# Tuning a minibinder against a YqcC family protein

A tryptophan is the landmark of this site on a YqcC family protein from Methylobacter. It sits on a helix, near a loop of greasy and acidic side chains and another helix bearing tyrosines and a glutamate. Our binder is a 67-residue helical miniprotein. All structures and changes in binding here are predicted, and none is measured.

Target sequence: MVCDKRQRIAELLFDVEVQLRRLNYWQVTVPSIEALSSGLPFSCDTLTFPQWLQFIFLPKMHNLIECSAPLPTACAITPYAKEYFKRTDAGVQTLLAHLNEIDTLLTDL

Starting binder: QSLSERQQRIVRRAIRYYRETPGLSMEAALRRAASDLSDEDVLRLAPAARRLLAIASREYRFGAAAQ

In silico complex, binder last:
Amino acid sequence: MVCDKRQRIAELLFDVEVQLRRLNYWQVTVPSIEALSSGLPFSCDTLTFPQWLQFIFLPKMHNLIECSAPLPTACAITPYAKEYFKRTDAGVQTLLAHLNEIDTLLTDL
Amino acid sequence: QSLSERQQRIVRRAIRYYRETPGLSMEAALRRAASDLSDEDVLRLAPAARRLLAIASREYRFGAAAQ
């Protein structure tokens, strides 16, 4: 059961990347070191939410899974994502569904 | 209403000013972030910035506790 949960999260992380690429949020240019060093939640003062997913969240989660390290509990990414995209016209429903499933699996820990 | 890319950058910069300066209002932070904002822009952007920051601050557990 624990292995299935980690494996499912790993699959969802790739699905998040697929959605970021499909929505044209996946960028080649890496944000500055200053932007990546924000001390605020979701780097909300320096990064867009898609940038936070691409450059902070996905690399950290992949590393934790690869190293069999403890995963964070209660990440609560979905409420922030919903508020962030509330004022955009992007078709993000599939992305939000993936994030919600990740939140649910992590909260279940 | 969607926010333009520029408006989203203004909101992020305003959040930074707001958090760095004790006592600064979000409205003042927005005007510091962009000098050309109308009163209507500030009325629209301030609640958006406040909600985003409030949700982020209340719900975020990723960086503080990886256990």

The binder's first helix lies along the target's L40 to L47 loop and reaches Y84. Its third helix meets the target's P79, Y80 and E83, and its tail extends to that tryptophan, W52. Mutations are always in the binder, and each mutant is built on and compared with the current lead, initially the starting design.

## 1. Do R12D, R16K, Y60L and F62I make a better binder?

Prediction: No, a far poorer one.

The mutant has no reliable modelled placement. In the lead, R12 rests against the target's D45 and L47, while Y60 and F62 both touch its W52. An acid near D45 could be repelled, and both rings are lost, but these effects can't be separated.

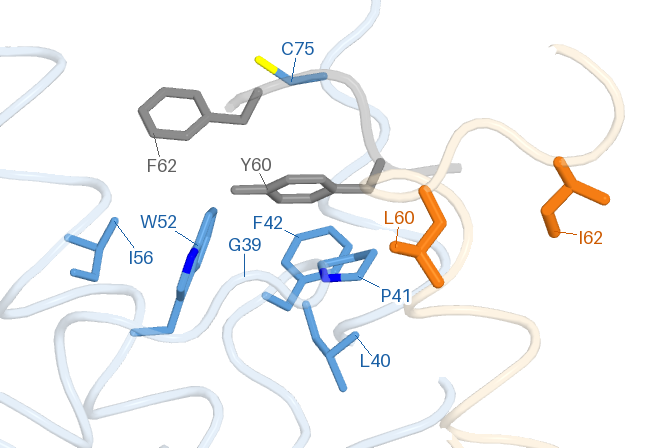
F62I and Y60L overlaid on the lead's pose near target P41, F42 and W52, with old side chains gray, new ones orange and target residues blue. Each close-up shows one of several predicted models, with close polar atoms joined by dashes; the text counts only contacts that most of the models share.

## 2. Should R51K with R61W bind worse than the lead?

Prediction: Yes, worse.

R51, on the third helix, forms a salt bridge with the target's E83, and the tail's R61 touches target A74. Lysine keeps the charge with less reach, and tryptophan adds bulk. Either might matter, since the mutant's position is uncertain.

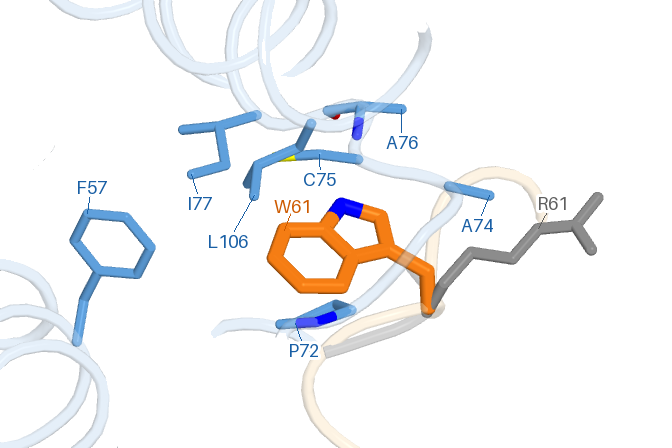
R61W near target P72, A74 and C75.

## 3. Do R51K and A56G compromise binding?

Prediction: Yes, binding is compromised.

Glycine removes the methyl group that A56 sets against the target's Y80, and may loosen the third helix. Again no dependable pose emerges. R51K has now featured in two setbacks, though never alone.

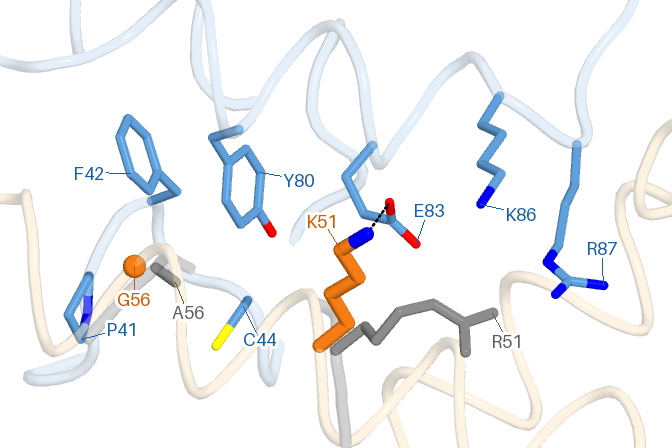
R51K and A56G near target Y80, E83 and K86.

## 4. How do R16E and Y60M look for binding?

Prediction: Poor, with binding deteriorating sharply.

R16 only brushes the target's D45 and T46, but glutamate there would put like charges together. Methionine replaces the ring lying against target P41, F42 and W52. With no trustworthy pose, the cause stays open.

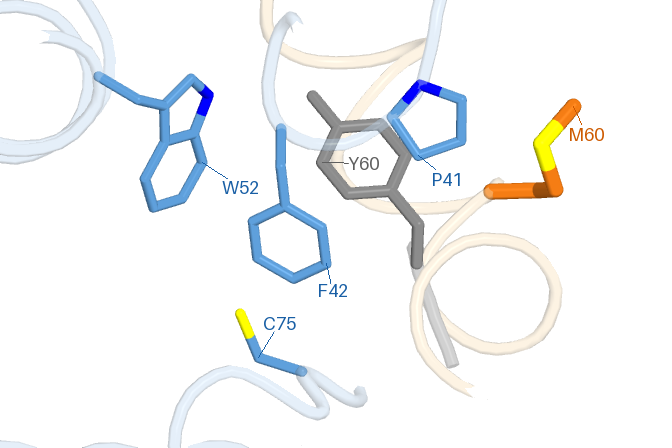
Y60M near target P41, F42 and W52.

## 5. Is the R19S mutant a better binder?

Prediction: Yes, a far better one, and it becomes the current lead.

This first-helix position touches the target's L40 both before and after. A small, neutral side chain may suit that greasy neighbor better than a long, charged one, but the contacts don't explain so large a gain.

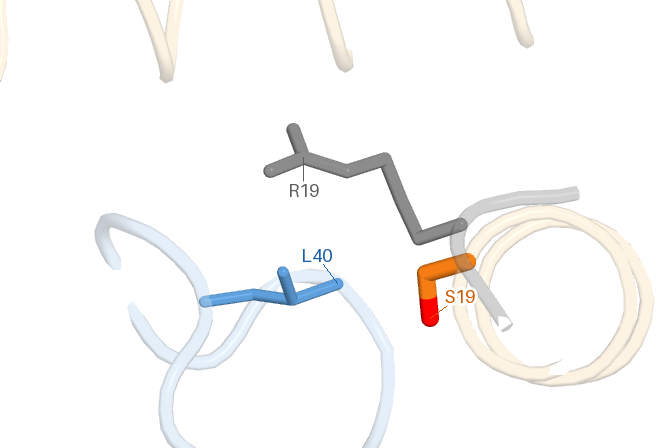
R19S beside target L40.

## 6. Should Q7E, Q8H, R61G and A66N bind worse than the lead?

Prediction: No, this mutant should bind better, and all four mutations carry forward.

Q8 only skims the target's Y84 in the lead, whereas H8 settles against it. G61 gives up R61's close contact with target A74 and C75, and positions 7 and 66 stay clear of the target. The histidine is a plausible contributor, though this mutant can't isolate it.

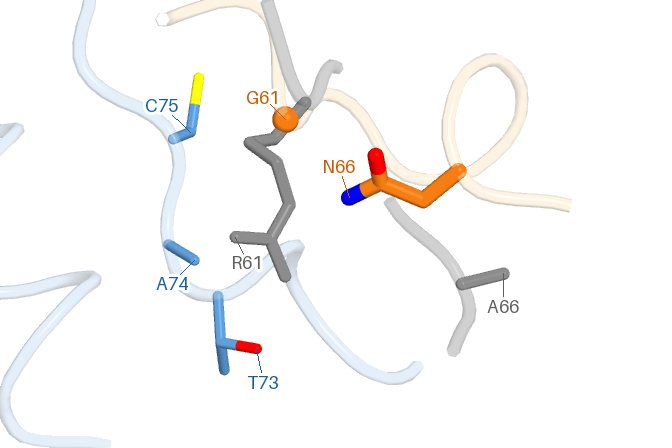
R61G and A66N, with target T73, A74 and C75.

## 7. Does R12H compromise binding?

Prediction: Yes, binding weakens.

R12 lies against the target's L47 and T48. Histidine keeps both, adds target C44 and Y84, and hydrogen bonds to the C44 backbone. The added contacts don't account for the loss. Perhaps arginine's positive charge matters near the target's acidic D45.

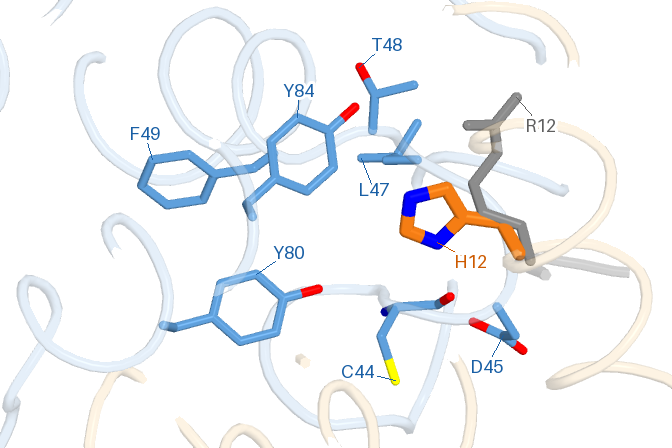
R12H among target C44, D45, L47, T48 and Y84.

## 8. How does G63F look for binding?

Prediction: Unremarkable, with binding about the same, so the lead stands.

G63, in the tail, has no lasting contact with the target. Phenylalanine reaches the target's K60, but a ring on a flexible lysine may bury too little to help.

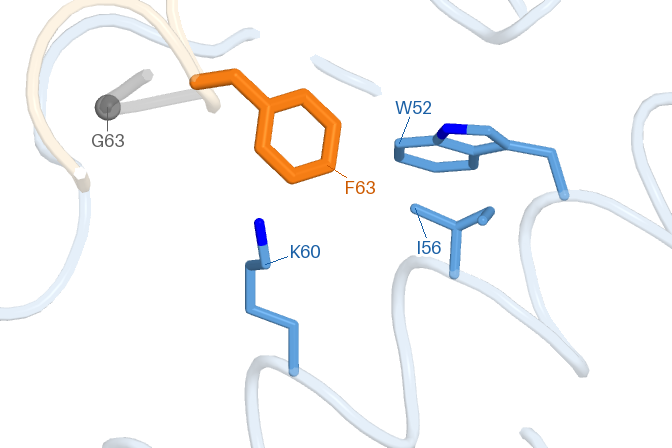
G63F near target W52, I56 and K60.

## 9. Do S2P and L30I make a better binder?

Prediction: Yes, and the pair joins the current lead.

Position 2 grazes the target's F85 and K86 as either serine or proline. Position 30, on the second helix, is away from the interface. The contacts offer no explanation, though the binder's own shape might be steadier.

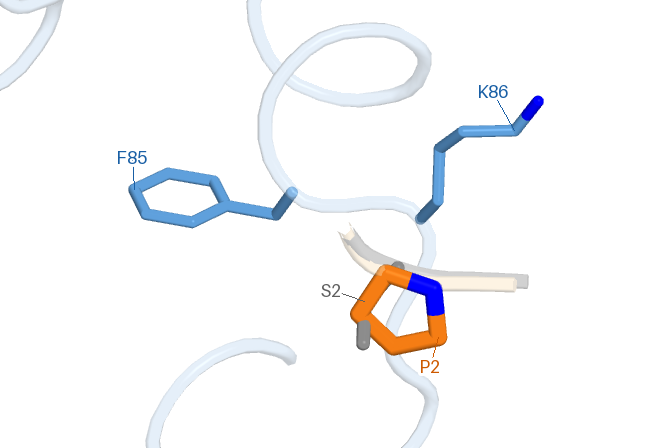
S2P near target F85 and K86.

## 10. Should R12E, R16E, F62M and A64S bind worse than the lead?

Prediction: Yes, far worse.

R12 now meets the target's T46, L47 and T48, and R16 leans on its D45. Reversing both charges could repel that loop. The mutant, which can't be placed reliably, also loses F62's ring against target P72 and C75. A64 had no lasting contact.

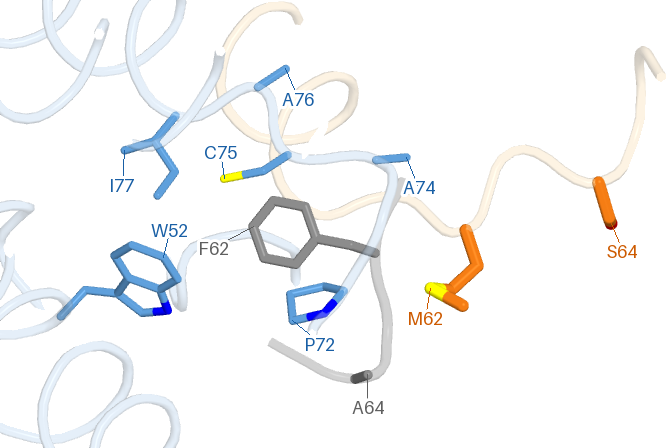
F62M and A64S overlaid on the lead's pose, with target W52, P72 and C75.

## 11. Does H8Q compromise binding?

Prediction: Yes, severely.

Restoring glutamine trades ring contact with the target's Y84 for a hydrogen bond to it. This single mutation suggests that a flat ring suits the tyrosine better, and that H8 contributed to mutant 6's gain.

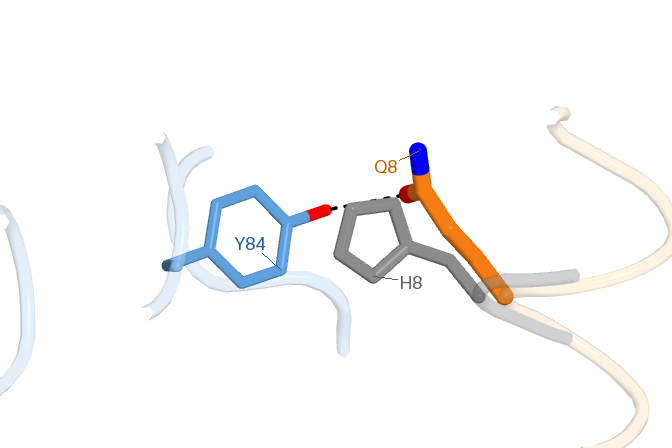
H8Q beside target Y84.

## 12. How do R16I, S19F, I55L and F62V look for binding?

Prediction: Poor, as binding falls steeply.

The mutant removes the charge beside the target's D45, adds bulk near its L40 and shrinks the side chain on its P72 and C75. It also reshapes I55, which nestles against target P79, Y80 and E83. No firm pose shows which matters most.

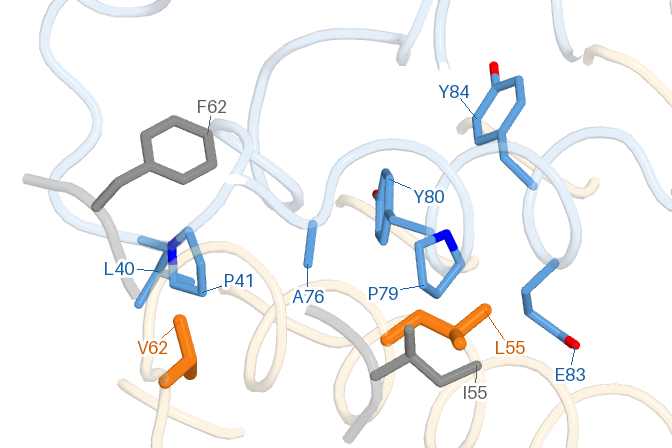
F62V and I55L overlaid on the lead's pose, with target A76, P79, Y80 and E83.

## 13. Do P2A, H8Y, R16I and S57N make a better binder?

Prediction: No, a much poorer one.

P2 and S57 touch the target only lightly, so suspicion falls on the larger ring facing target Y84 and the lost charge beside target D45. That is only an inference, because the mutant's placement is unresolved.

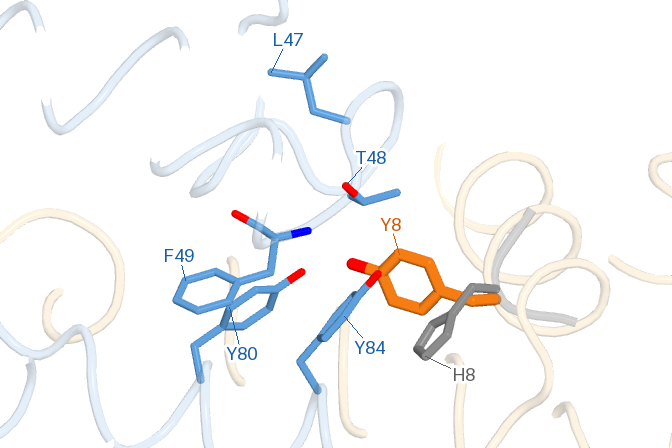
H8Y overlaid on the lead's pose near target F49, Y80 and Y84.

## 14. Should I55E, S57E, E59K and Y60K bind worse than the lead?

Prediction: Yes, much worse.

I55E puts an acid where a hydrophobic side chain met the target's Y80 and acidic E83. The other mutations add or reverse charges near target P41, F42, A76 and P79. Burying charge on such a nonpolar surface is usually costly, and no convincing pose is found.

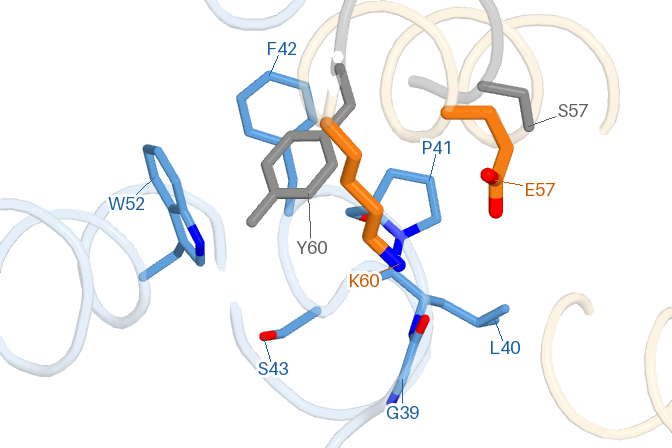
Y60K and S57E overlaid on the lead's pose near target P41, F42 and W52.

## 15. Do P2D, H8R, L52A and N66E compromise binding?

Prediction: Yes, heavily.

The binder's L52 lies against the target's Y80, E83 and Y84, and alanine would leave a gap there. H8R also removes the ring beside target Y84, while positions 2 and 66 are peripheral. The pose is uncertain and no single cause can be assigned.

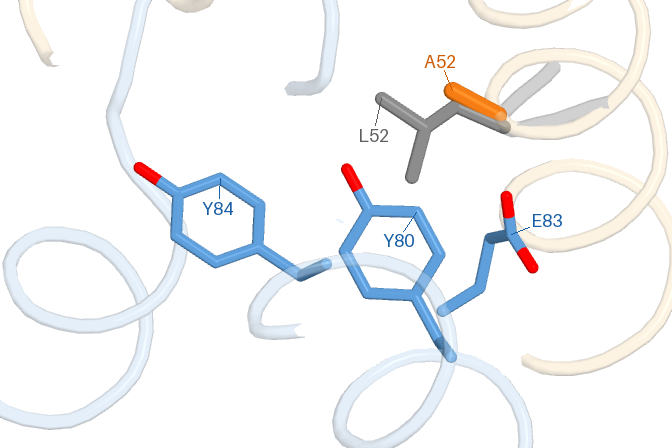
L52A overlaid on the lead's pose, with target Y80, E83 and Y84.

## 16. How do S57T and Y60G look for binding?

Prediction: Unremarkable, with binding essentially unchanged, and the lead stays.

Position 57 still brushes the target's P41. G60 loses target W52 and only skims P41 and F42. Unless T57 compensates, the tyrosine is less important than it looks, which cautions against blaming its loss for mutants 1, 4 and 14.

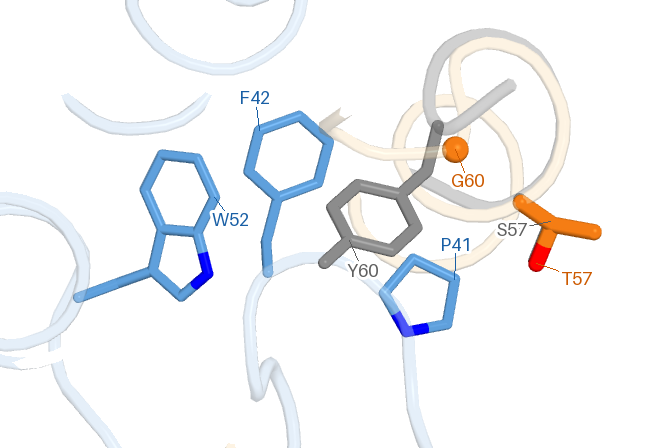
Y60G and S57T near target P41, F42 and W52.

## 17. Is the mutant with L53S and A64G a better binder?

Prediction: No, it is far poorer.

L53 loses only a glancing contact with the target's C44, and position 64 has no lasting contact either way. That hardly explains the drop. The leucine may help hold the third helix in place.

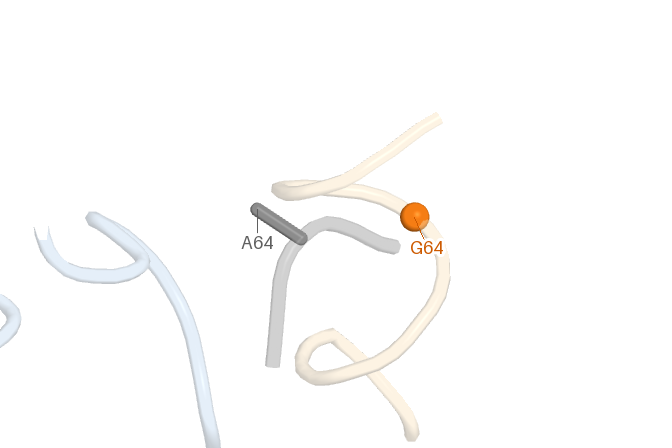
A64G, with the lead overlaid on the mutant's pose and no target residue close enough to draw.

## 18. Should I15T bind worse than the lead?

Prediction: Yes, far worse.

I15 sits against the target's C44 and D45. The smaller, polar threonine keeps only D45, and the binder's neighboring R16 loses its own contact with that aspartate. Isoleucine's hydrophobic bulk seems to seat the first helix on this loop.

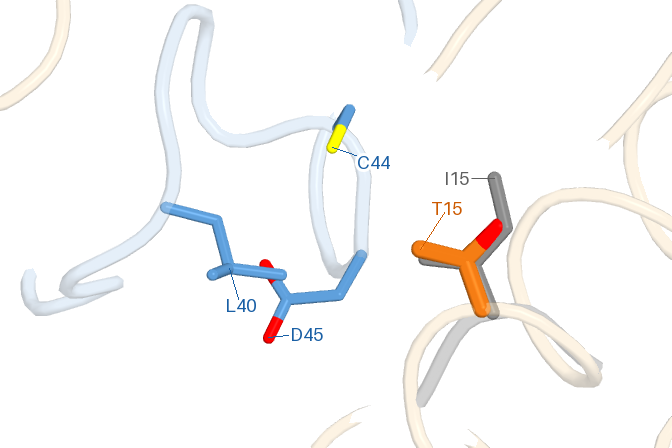
I15T near target L40, C44 and D45.

## 19. Does A56R compromise binding?

Prediction: Yes, drastically.

A56 tucks between the target's P41, F42 and Y80. A long, charged arginine probably can't fit this snug, nonpolar spot, and the mutant has no credible placement.

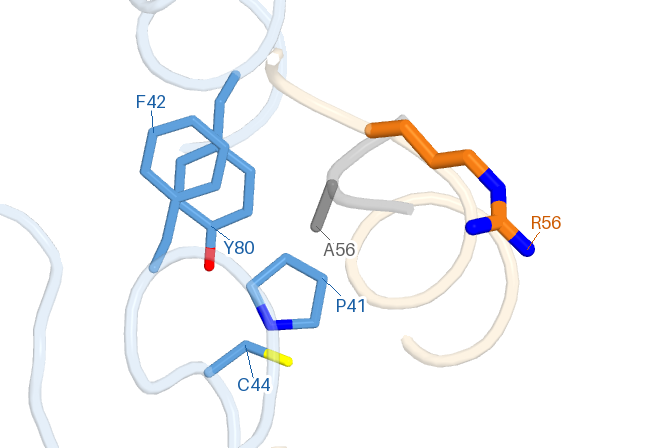
A56R among target P41, F42, C44 and Y80.

## What this target wants

The best design is mutant 9, which carries S2P, Q7E, Q8H, R19S, L30I, R61G and A66N. Its interface is modelled with confidence, and it is predicted to bind far better than the start.

Final binder: QPLSEREHRIVRRAIRYYSETPGLSMEAAIRRAASDLSDEDVLRLAPAARRLLAIASREYGFGAANQ

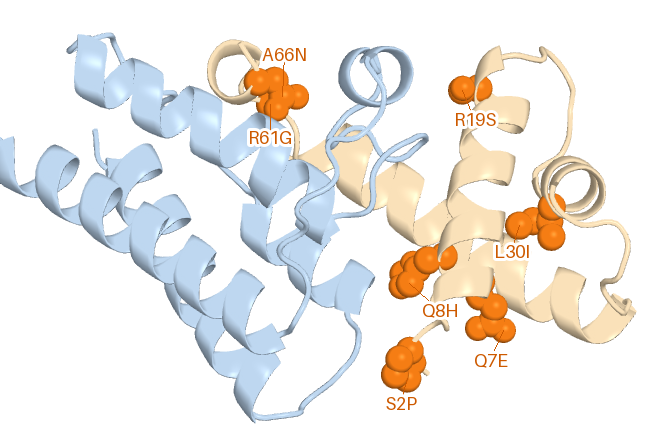
The final complex, with the target pale blue, the binder pale orange and side chains that differ from the start as orange spheres.

On the binder's first helix, the predictions favor histidine over glutamine at 8 against the target's Y84, hydrophobic isoleucine at 15 against its C44 and D45, and small serine over arginine at 19 by its L40. Arginine is preferred at 12 and probably at 16, although 16 is never changed alone.

On the third helix, they favor a small alanine at 56. Less direct evidence supports keeping hydrophobic L52, L53 and I55, along with R51's salt bridge to the target's E83. In the tail, F62 is worth keeping provisionally, while Y60 looks negotiable and a ring at 63 adds little.

The predictions argue against bulk at 56 and, more tentatively, against acids facing the target's D45 or charges on its nonpolar patches. They also warn against judging by contacts alone, since both H12 and Q8 gain a hydrogen bond yet are predicted to bind worse.